# Fitting a nanobody to a surface of rings and charges

Aromatic rings, opposite charges and exposed backbone share one site on this target, a pyridoxamine 5'-phosphate oxidase family protein from unclassified Chloroflexota. A binder must cover the greasy parts while compensating polar groups for the water they lose.

Target sequence: MLDKLYDQVVACLAAHRTCVISVASPEGGQAALVRYRNRGLEVDCLLPRWSDVVYYLQQDPRVSLVVQEEEGRLRWLRGWGLAQIVSRPDWDGWALGNNAGATLQDLYVVVRVVLRRVDLLDEEQGWGVLGTWERSKADGA

Starting nanobody: QVQLQESGGGLVQAGGSLRLSCAVSGILVSNAEMYWYRQAPGKQRELVAIISPRGRTKYADSAKGRFTISRDNTKNTVYLQMDNLKPEDTAVYYCNAFRDLDQYWGQGTQVTVSS

Co-folded model of the target and the binder:
Amino acid sequence: MLDKLYDQVVACLAAHRTCVISVASPEGGQAALVRYRNRGLEVDCLLPRWSDVVYYLQQDPRVSLVVQEEEGRLRWLRGWGLAQIVSRPDWDGWALGNNAGATLQDLYVVVRVVLRRVDLLDEEQGWGVLGTWERSKADGA
Amino acid sequence: QVQLQESGGGLVQAGGSLRLSCAVSGILVSNAEMYWYRQAPGKQRELVAIISPRGRTKYADSAKGRFTISRDNTKNTVYLQMDNLKPEDTAVYYCNAFRDLDQYWGQGTQVTVSS
């Protein structure tokens, strides 16, 4: 396999359902715990429509994600990418609880993060990053 | 355990004012997106106002200029000041909080505006 690190990163993303997303604001970083689903390194995050994170990512789309193992092994992923609000999300893929008569699109947006760099870390295997994947400039144009 | 309790509803004549309160326990109102919704009989629940953790506010078109959402972090309470009330504002008003991955709803308070 010519891109073993890519496969490890995608497998890590696919093994989890929540992450922390953060965005810059004039008052410092804003972060939220969110549900997500991925397709490769495209990470769709579900956020409250009127949240501060959604407000600020529309002004500066540069975001970071952290995905961490919940228990035991301390293996985690840090990603950086560009965010955009998905105009016509597939709401059927998001199973959420009681919305009290409101539709999902009234309460939420889906934010797609296209990851451009990912660090994979395992603190039990020593210091530093196990590997860094970066999107090629030829692919990113 | 998160609980939201609305109060301050009642009967008021058109043109009058009411202030709704939502007392919150189990989470801090400064750390949640806080909402007021309303639902008239036979209609879908609709958004009225939002206050975000950073204090940004947003209003439905029907509420702009007449309603003001605010909060008191020391009392952990969210308010909806409703002025110049109209008969079409008659509804059950619900407080809602979104924190992390979850939403929480109060039981609602009835507002009735007579002409």

Every structure and binding effect described here is computed, not measured. Numbering runs sequentially along each chain, not by an antibody scheme, and all substitutions are in the binder.

## p.Tyr35Leu + p.Leu101Gly

Problem: Does this mutant outperform the starting design?

Solution: No, it is predicted to bind far worse. In CDR3, Leu101 lay against target Thr18, Leu33, Val34 and Arg35, while CDR1's Tyr35 only grazed the target. The mutant cannot be placed reliably. Glycine probably empties that patch, though either substitution could be responsible.

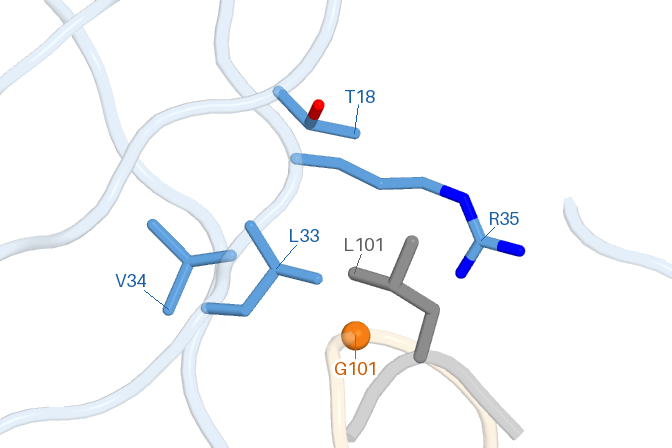
Position 101 in p.Leu101Gly, with the old side chain gray, the new residue orange, and target Thr18, Leu33, Val34 and Arg35 blue. Each close-up shows one of several predicted models, with close polar atoms joined by dashes; the discussion ignores those that don't recur across predictions.

## p.Ser52Asp + p.Arg56Ser

Problem: Does this CDR2 pair damage the interface?

Solution: Yes, predicted binding suffers greatly. Binder Ser52 hydrogen-bonded to target Asp52, and binder Arg56 formed a salt bridge with it. No dependable pose emerges, plausibly because one carboxylate now faces another with less positive charge nearby.

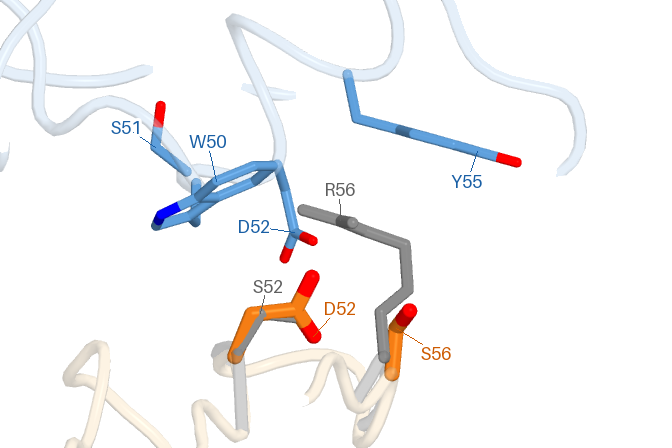
The p.Ser52Asp + p.Arg56Ser mutant overlaid on the earlier pose, with target Trp50, Ser51, Asp52 and Tyr55.

## p.Asp100Arg + p.Leu101Gly

Problem: Is this mutant a gain or a loss for binding?

Solution: A large predicted loss. Binder Asp100 only brushed target Leu33, so the missing leucine is again a suspect. Without a trustworthy pose, however, the charge reversal cannot be excused.

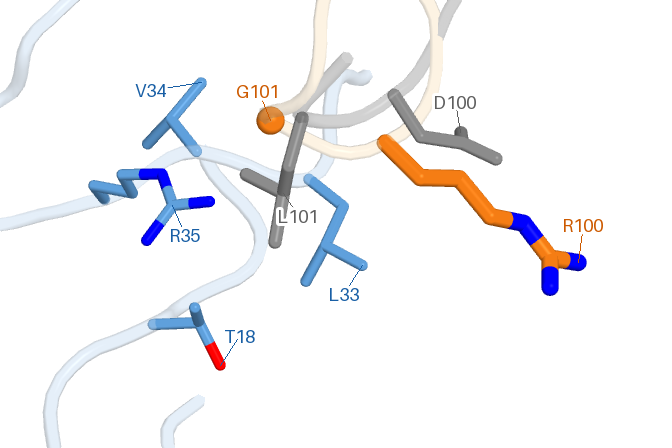
The p.Asp100Arg + p.Leu101Gly pair near target Thr18, Leu33, Val34 and Arg35.

## p.Pro53Tyr + p.Phe98Thr + p.Asp100Gly

Problem: Would these substitutions tighten or loosen the grip?

Solution: Loosen it greatly, by prediction. CDR3's Phe98 rested on target Pro48 and Tyr108, whereas the other two residues hardly met the target. Losing the ring or freeing the loop backbones could explain why no convincing pose remains.

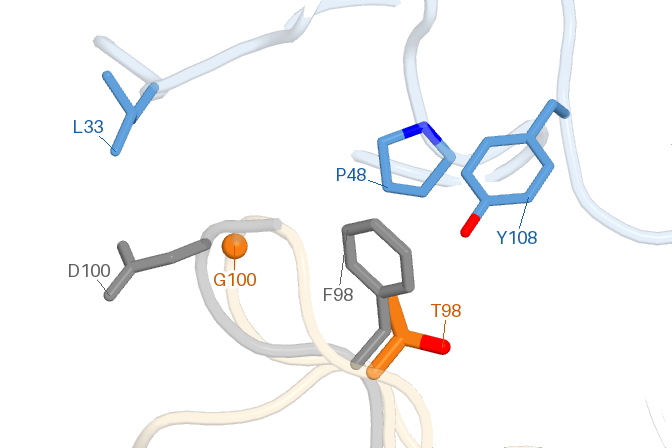
The p.Phe98Thr + p.Asp100Gly substitutions near target Leu33, Pro48 and Tyr108.

## p.Glu33Thr + p.Arg56Gly

Problem: Would I regret ordering this mutant?

Solution: Probably, as computed binding gets far worse. CDR1's Glu33 touched target Ser51. Binder Arg56, besides its salt bridge, leaned on target Tyr55 and hydrogen-bonded to the target backbone at Trp50 and Ser51. Glycine has no side chain for these jobs, a likely reason the binding geometry becomes uncertain.

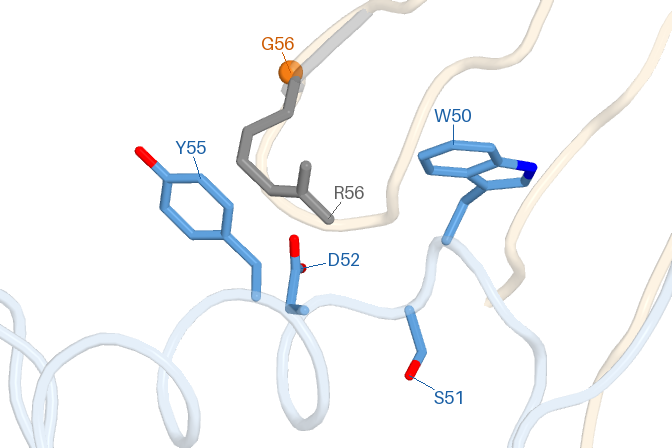
The p.Arg56Gly substitution overlaid on the earlier pose, with target Trp50, Ser51, Asp52 and Tyr55.

## p.Phe98His

Problem: Does this mutant outperform the best design so far, still the original?

Solution: Yes, it is predicted to bind better, and it is carried forward. Histidine meets target Pro48 and Tyr108, as phenylalanine did. A smaller, more polar ring may suit this spot, but the unchanged contacts do not explain the gain.

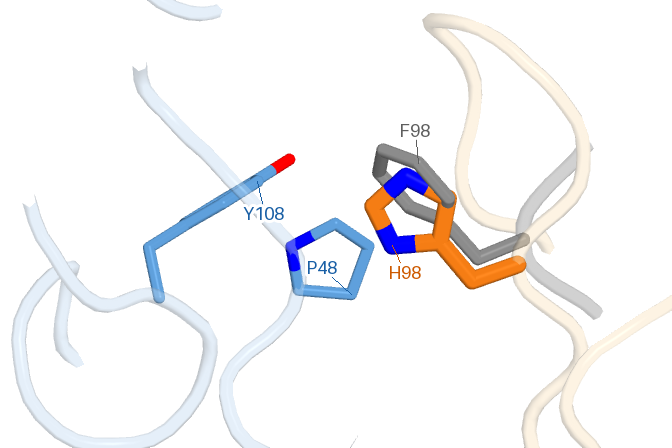
The p.Phe98His substitution beside target Pro48 and Tyr108.

## p.Tyr35Arg + p.Leu101Ile

Problem: Does this pair harm the interface?

Solution: Yes, modelled binding suffers. Binder Tyr35, which now rests on target Trp50, becomes an arginine with only glancing contacts. Binder Ile101 keeps the backbone hydrogen bond to target Arg35 but misses target Thr18, suggesting that shape matters beyond greasiness.

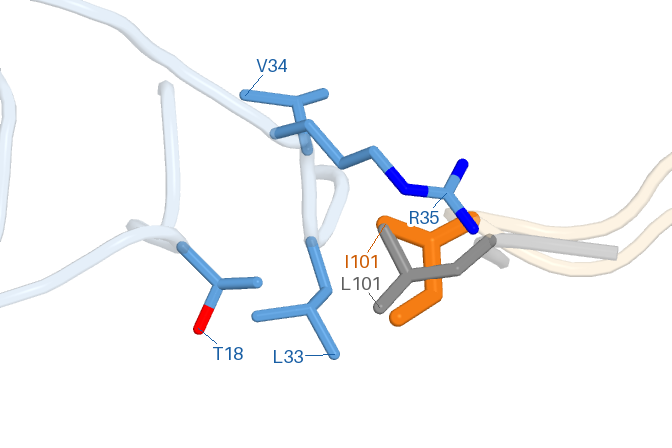
The p.Leu101Ile substitution among target Thr18, Leu33, Val34 and Arg35.

## p.Pro53Val + p.Thr57Ile

Problem: Is this CDR2 pair a gain or a loss?

Solution: A predicted gain, and both substitutions are kept. Valine skims target Asp52 as proline did, and neither residue at binder position 57 makes lasting contact. The contacts offer no explanation, though the loop's preferred shape may change.

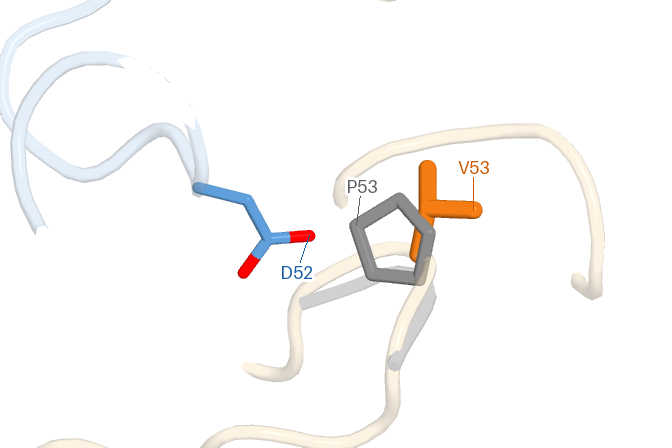
The p.Pro53Val substitution near target Asp52.

## p.Ser52Thr

Problem: Would this substitution tighten or loosen the grip?

Solution: Likely neither: predicted binding is about the same, so it is not adopted here. Threonine preserves the hydrogen bond to target Asp52 and adds packing against it, while binder Trp105 picks up target Asn99. Extra contact need not mean improvement.

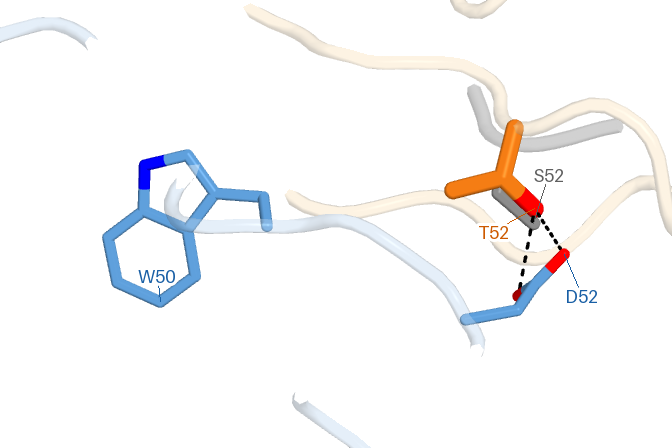
The p.Ser52Thr substitution beside target Trp50 and Asp52.

## p.Ile50Val + p.Asp100Ser + p.Leu101Tyr

Problem: Is this an order I would regret?

Solution: Probably, since binding is expected to worsen. CDR2's Val50 still touches target Trp50, and binder Ser100 stays peripheral. Tyrosine covers leucine's patch but loses the backbone hydrogen bond to target Arg35. Binder Tyr37 gains a hydrogen bond to target Asp106's backbone, yet binder Glu33 approaches target Asp52, possibly causing repulsion.

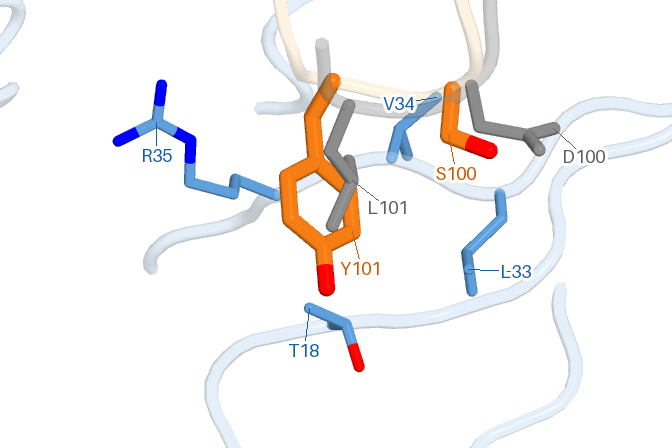
The p.Asp100Ser + p.Leu101Tyr substitutions near target Thr18, Leu33, Val34 and Arg35.

## p.Arg56Trp

Problem: Does this mutant outperform the best design so far?

Solution: No, it underperforms in the prediction. Tryptophan hydrogen-bonds to target Asp52 but gives up the salt bridge, the bonds to the target backbone and the contact with target Tyr55. Binder Ser52 and Arg54 also lose their hydrogen bonds to that aspartate. This lone substitution suggests that arginine's charge and reach help organize CDR2.

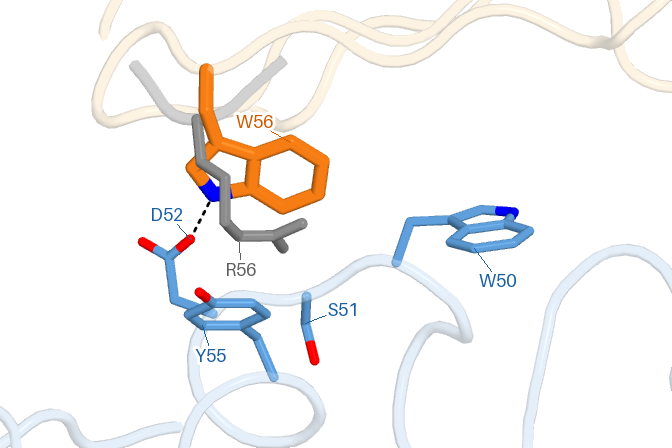
The p.Arg56Trp substitution among target Trp50, Ser51, Asp52 and Tyr55.

## p.Ser52His + p.Arg56His + p.Leu101Glu

Problem: Do these substitutions damage the interface?

Solution: Yes, computed binding suffers severely, leaving no credible pose. Mostly neutral histidines replace two partners of target Asp52, and a carboxylate replaces the well-packed leucine. Both regions are plausibly disturbed, but the effects cannot be separated.

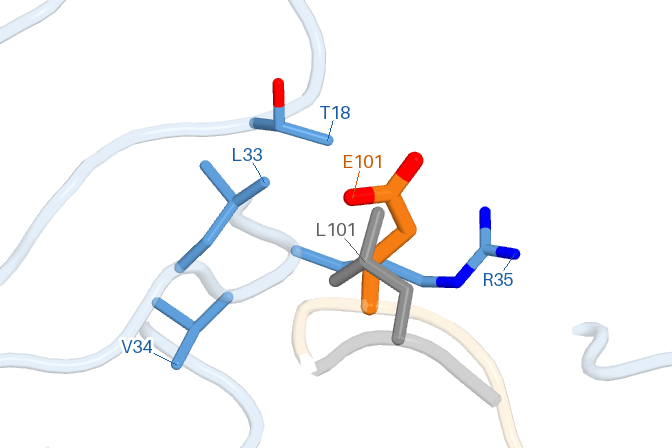
The p.Leu101Glu substitution near target Thr18, Leu33, Val34 and Arg35.

## p.Ile50Leu + p.Leu101Tyr

Problem: Would this pair be a gain or a loss?

Solution: A predicted loss. Binder Leu50 retains target Trp50, and binder Tyr101 keeps the old contacts while adding a backbone-to-backbone hydrogen bond with target Leu33. Binder Glu33 again nears target Asp52, a possible cost in otherwise favorable-looking contacts.

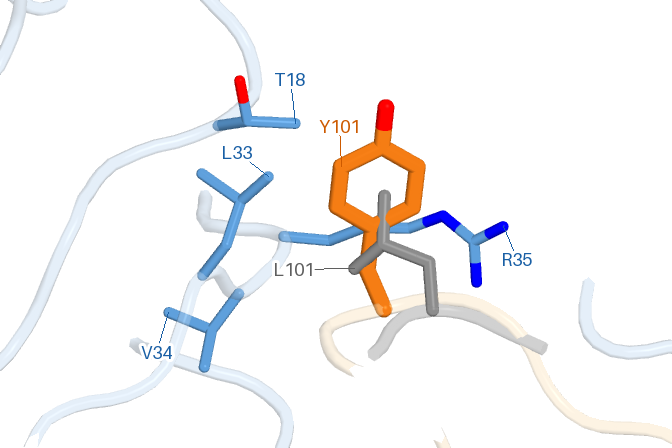
The p.Leu101Tyr substitution among target Thr18, Leu33, Val34 and Arg35.

## p.Glu33His + p.Arg54Lys + p.Leu101Tyr

Problem: Would this mutant grip more tightly or more loosely?

Solution: Far more loosely, as modelled. In CDR2, lysine trades arginine's salt bridge with target Glu27 for one with target Asp52, while binder His33 scarcely reaches the target. Tyrosine leaves target Thr18 and Leu33 for target Leu46 and Tyr108, suggesting that CDR3 sits differently.

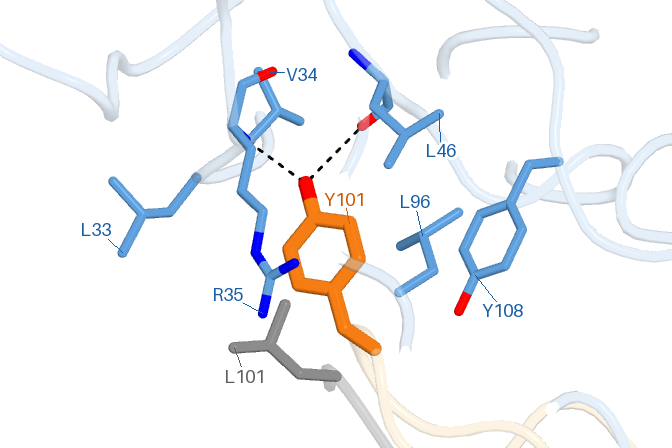
The p.Leu101Tyr substitution, with the old binder overlaid on the new pose, near target Leu33, Val34, Arg35, Leu46 and Tyr108.

## p.Ser52Thr + p.Arg54Ala + p.Gln103Phe

Problem: Would I regret ordering this combination?

Solution: No, predicted binding improves, and all three are carried forward. In CDR3, Phe103 exchanges glutamine's hydrogen bonds to target Asn99 and Tyr108 for packing against target Leu107 and Tyr108. Binder His98 loses contact with that tyrosine, while binder Asp102 gains a salt bridge with target Arg35.

Binder Ala54 gives up the salt bridge to target Glu27 but keeps its backbone hydrogen bond to target Asp52, which binder Thr52 both bonds to and presses against. Threonine alone made little difference, so the gain probably involves the other substitutions, perhaps through phenylalanine covering nonpolar surface.

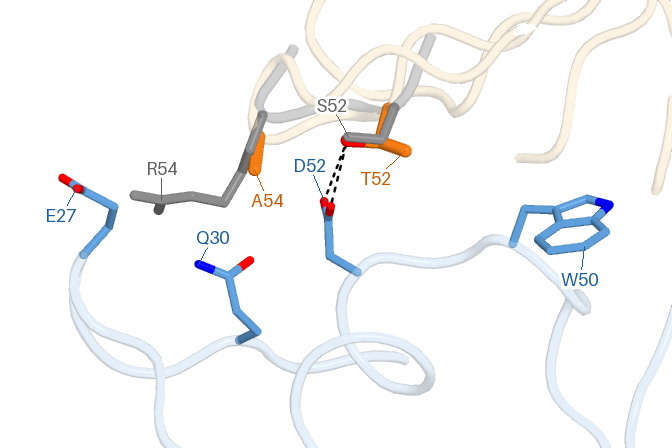
The p.Ser52Thr + p.Arg54Ala substitutions near target Glu27, Gln30, Trp50 and Asp52.

## p.Leu101Val + p.Asp102Tyr

Problem: Does this mutant outperform the best design so far?

Solution: No, it is predicted to underperform. The shorter valine no longer reaches target Thr18, and tyrosine replaces the salt bridge to target Arg35 with a faint touch. Either loss could matter.

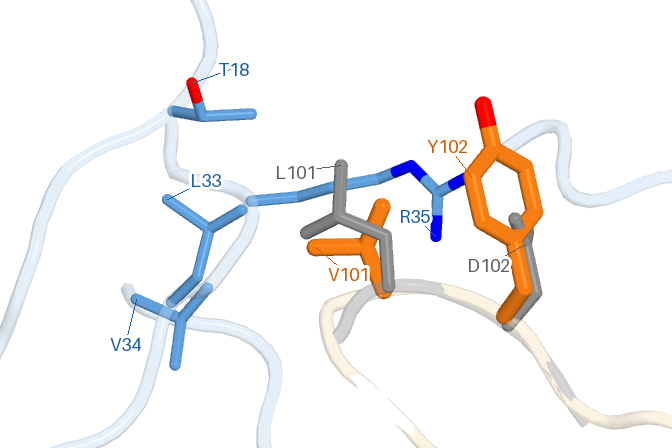
The p.Leu101Val + p.Asp102Tyr pair near target Thr18, Leu33, Val34 and Arg35.

## What this target wants

The best design overall carries p.Ser52Thr + p.Pro53Val + p.Arg54Ala + p.Thr57Ile + p.Phe98His + p.Gln103Phe. It is predicted to bind far better than the start, with moderate confidence in its interface.

Final sequence: QVQLQESGGGLVQAGGSLRLSCAVSGILVSNAEMYWYRQAPGKQRELVAIITVAGRIKYADSAKGRFTISRDNTKNTVYLQMDNLKPEDTAVYYCNAHRDLDFYWGQGTQVTVSS

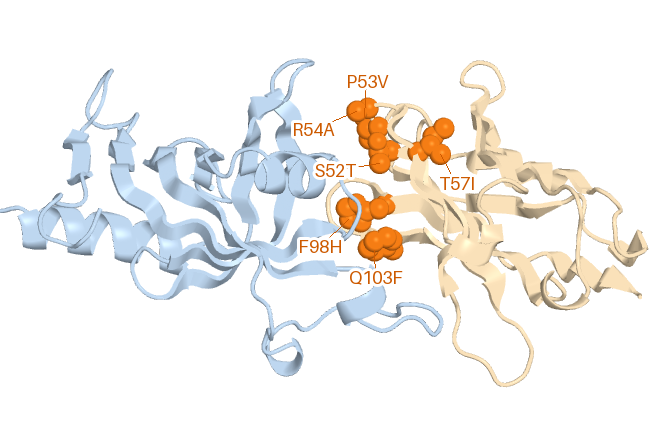
The final complex, with the target pale blue, the binder pale orange and side chains that differ from the start as orange spheres.

The predictions favor two anchors. Around target Asp52, they favor binder Arg56 and a small hydroxyl side chain at binder position 52, while position 54 can contribute through its backbone alone. Against target Thr18 and Leu33 to Arg35, they favor binder Leu101, with an acidic neighbor at 102. Every mutant replacing that leucine fares worse, although none changes it alone.

Around these anchors, the favored binder has histidine at 98, phenylalanine at 103 and isoleucine at 50, with framework Arg45 and Trp105 against target Ala100. It also carries Val53 and Ile57, for reasons the contacts leave open. The predictions argue against removing binder Arg56, reshaping or charging binder position 101, and bringing acidic side chains near target Asp52.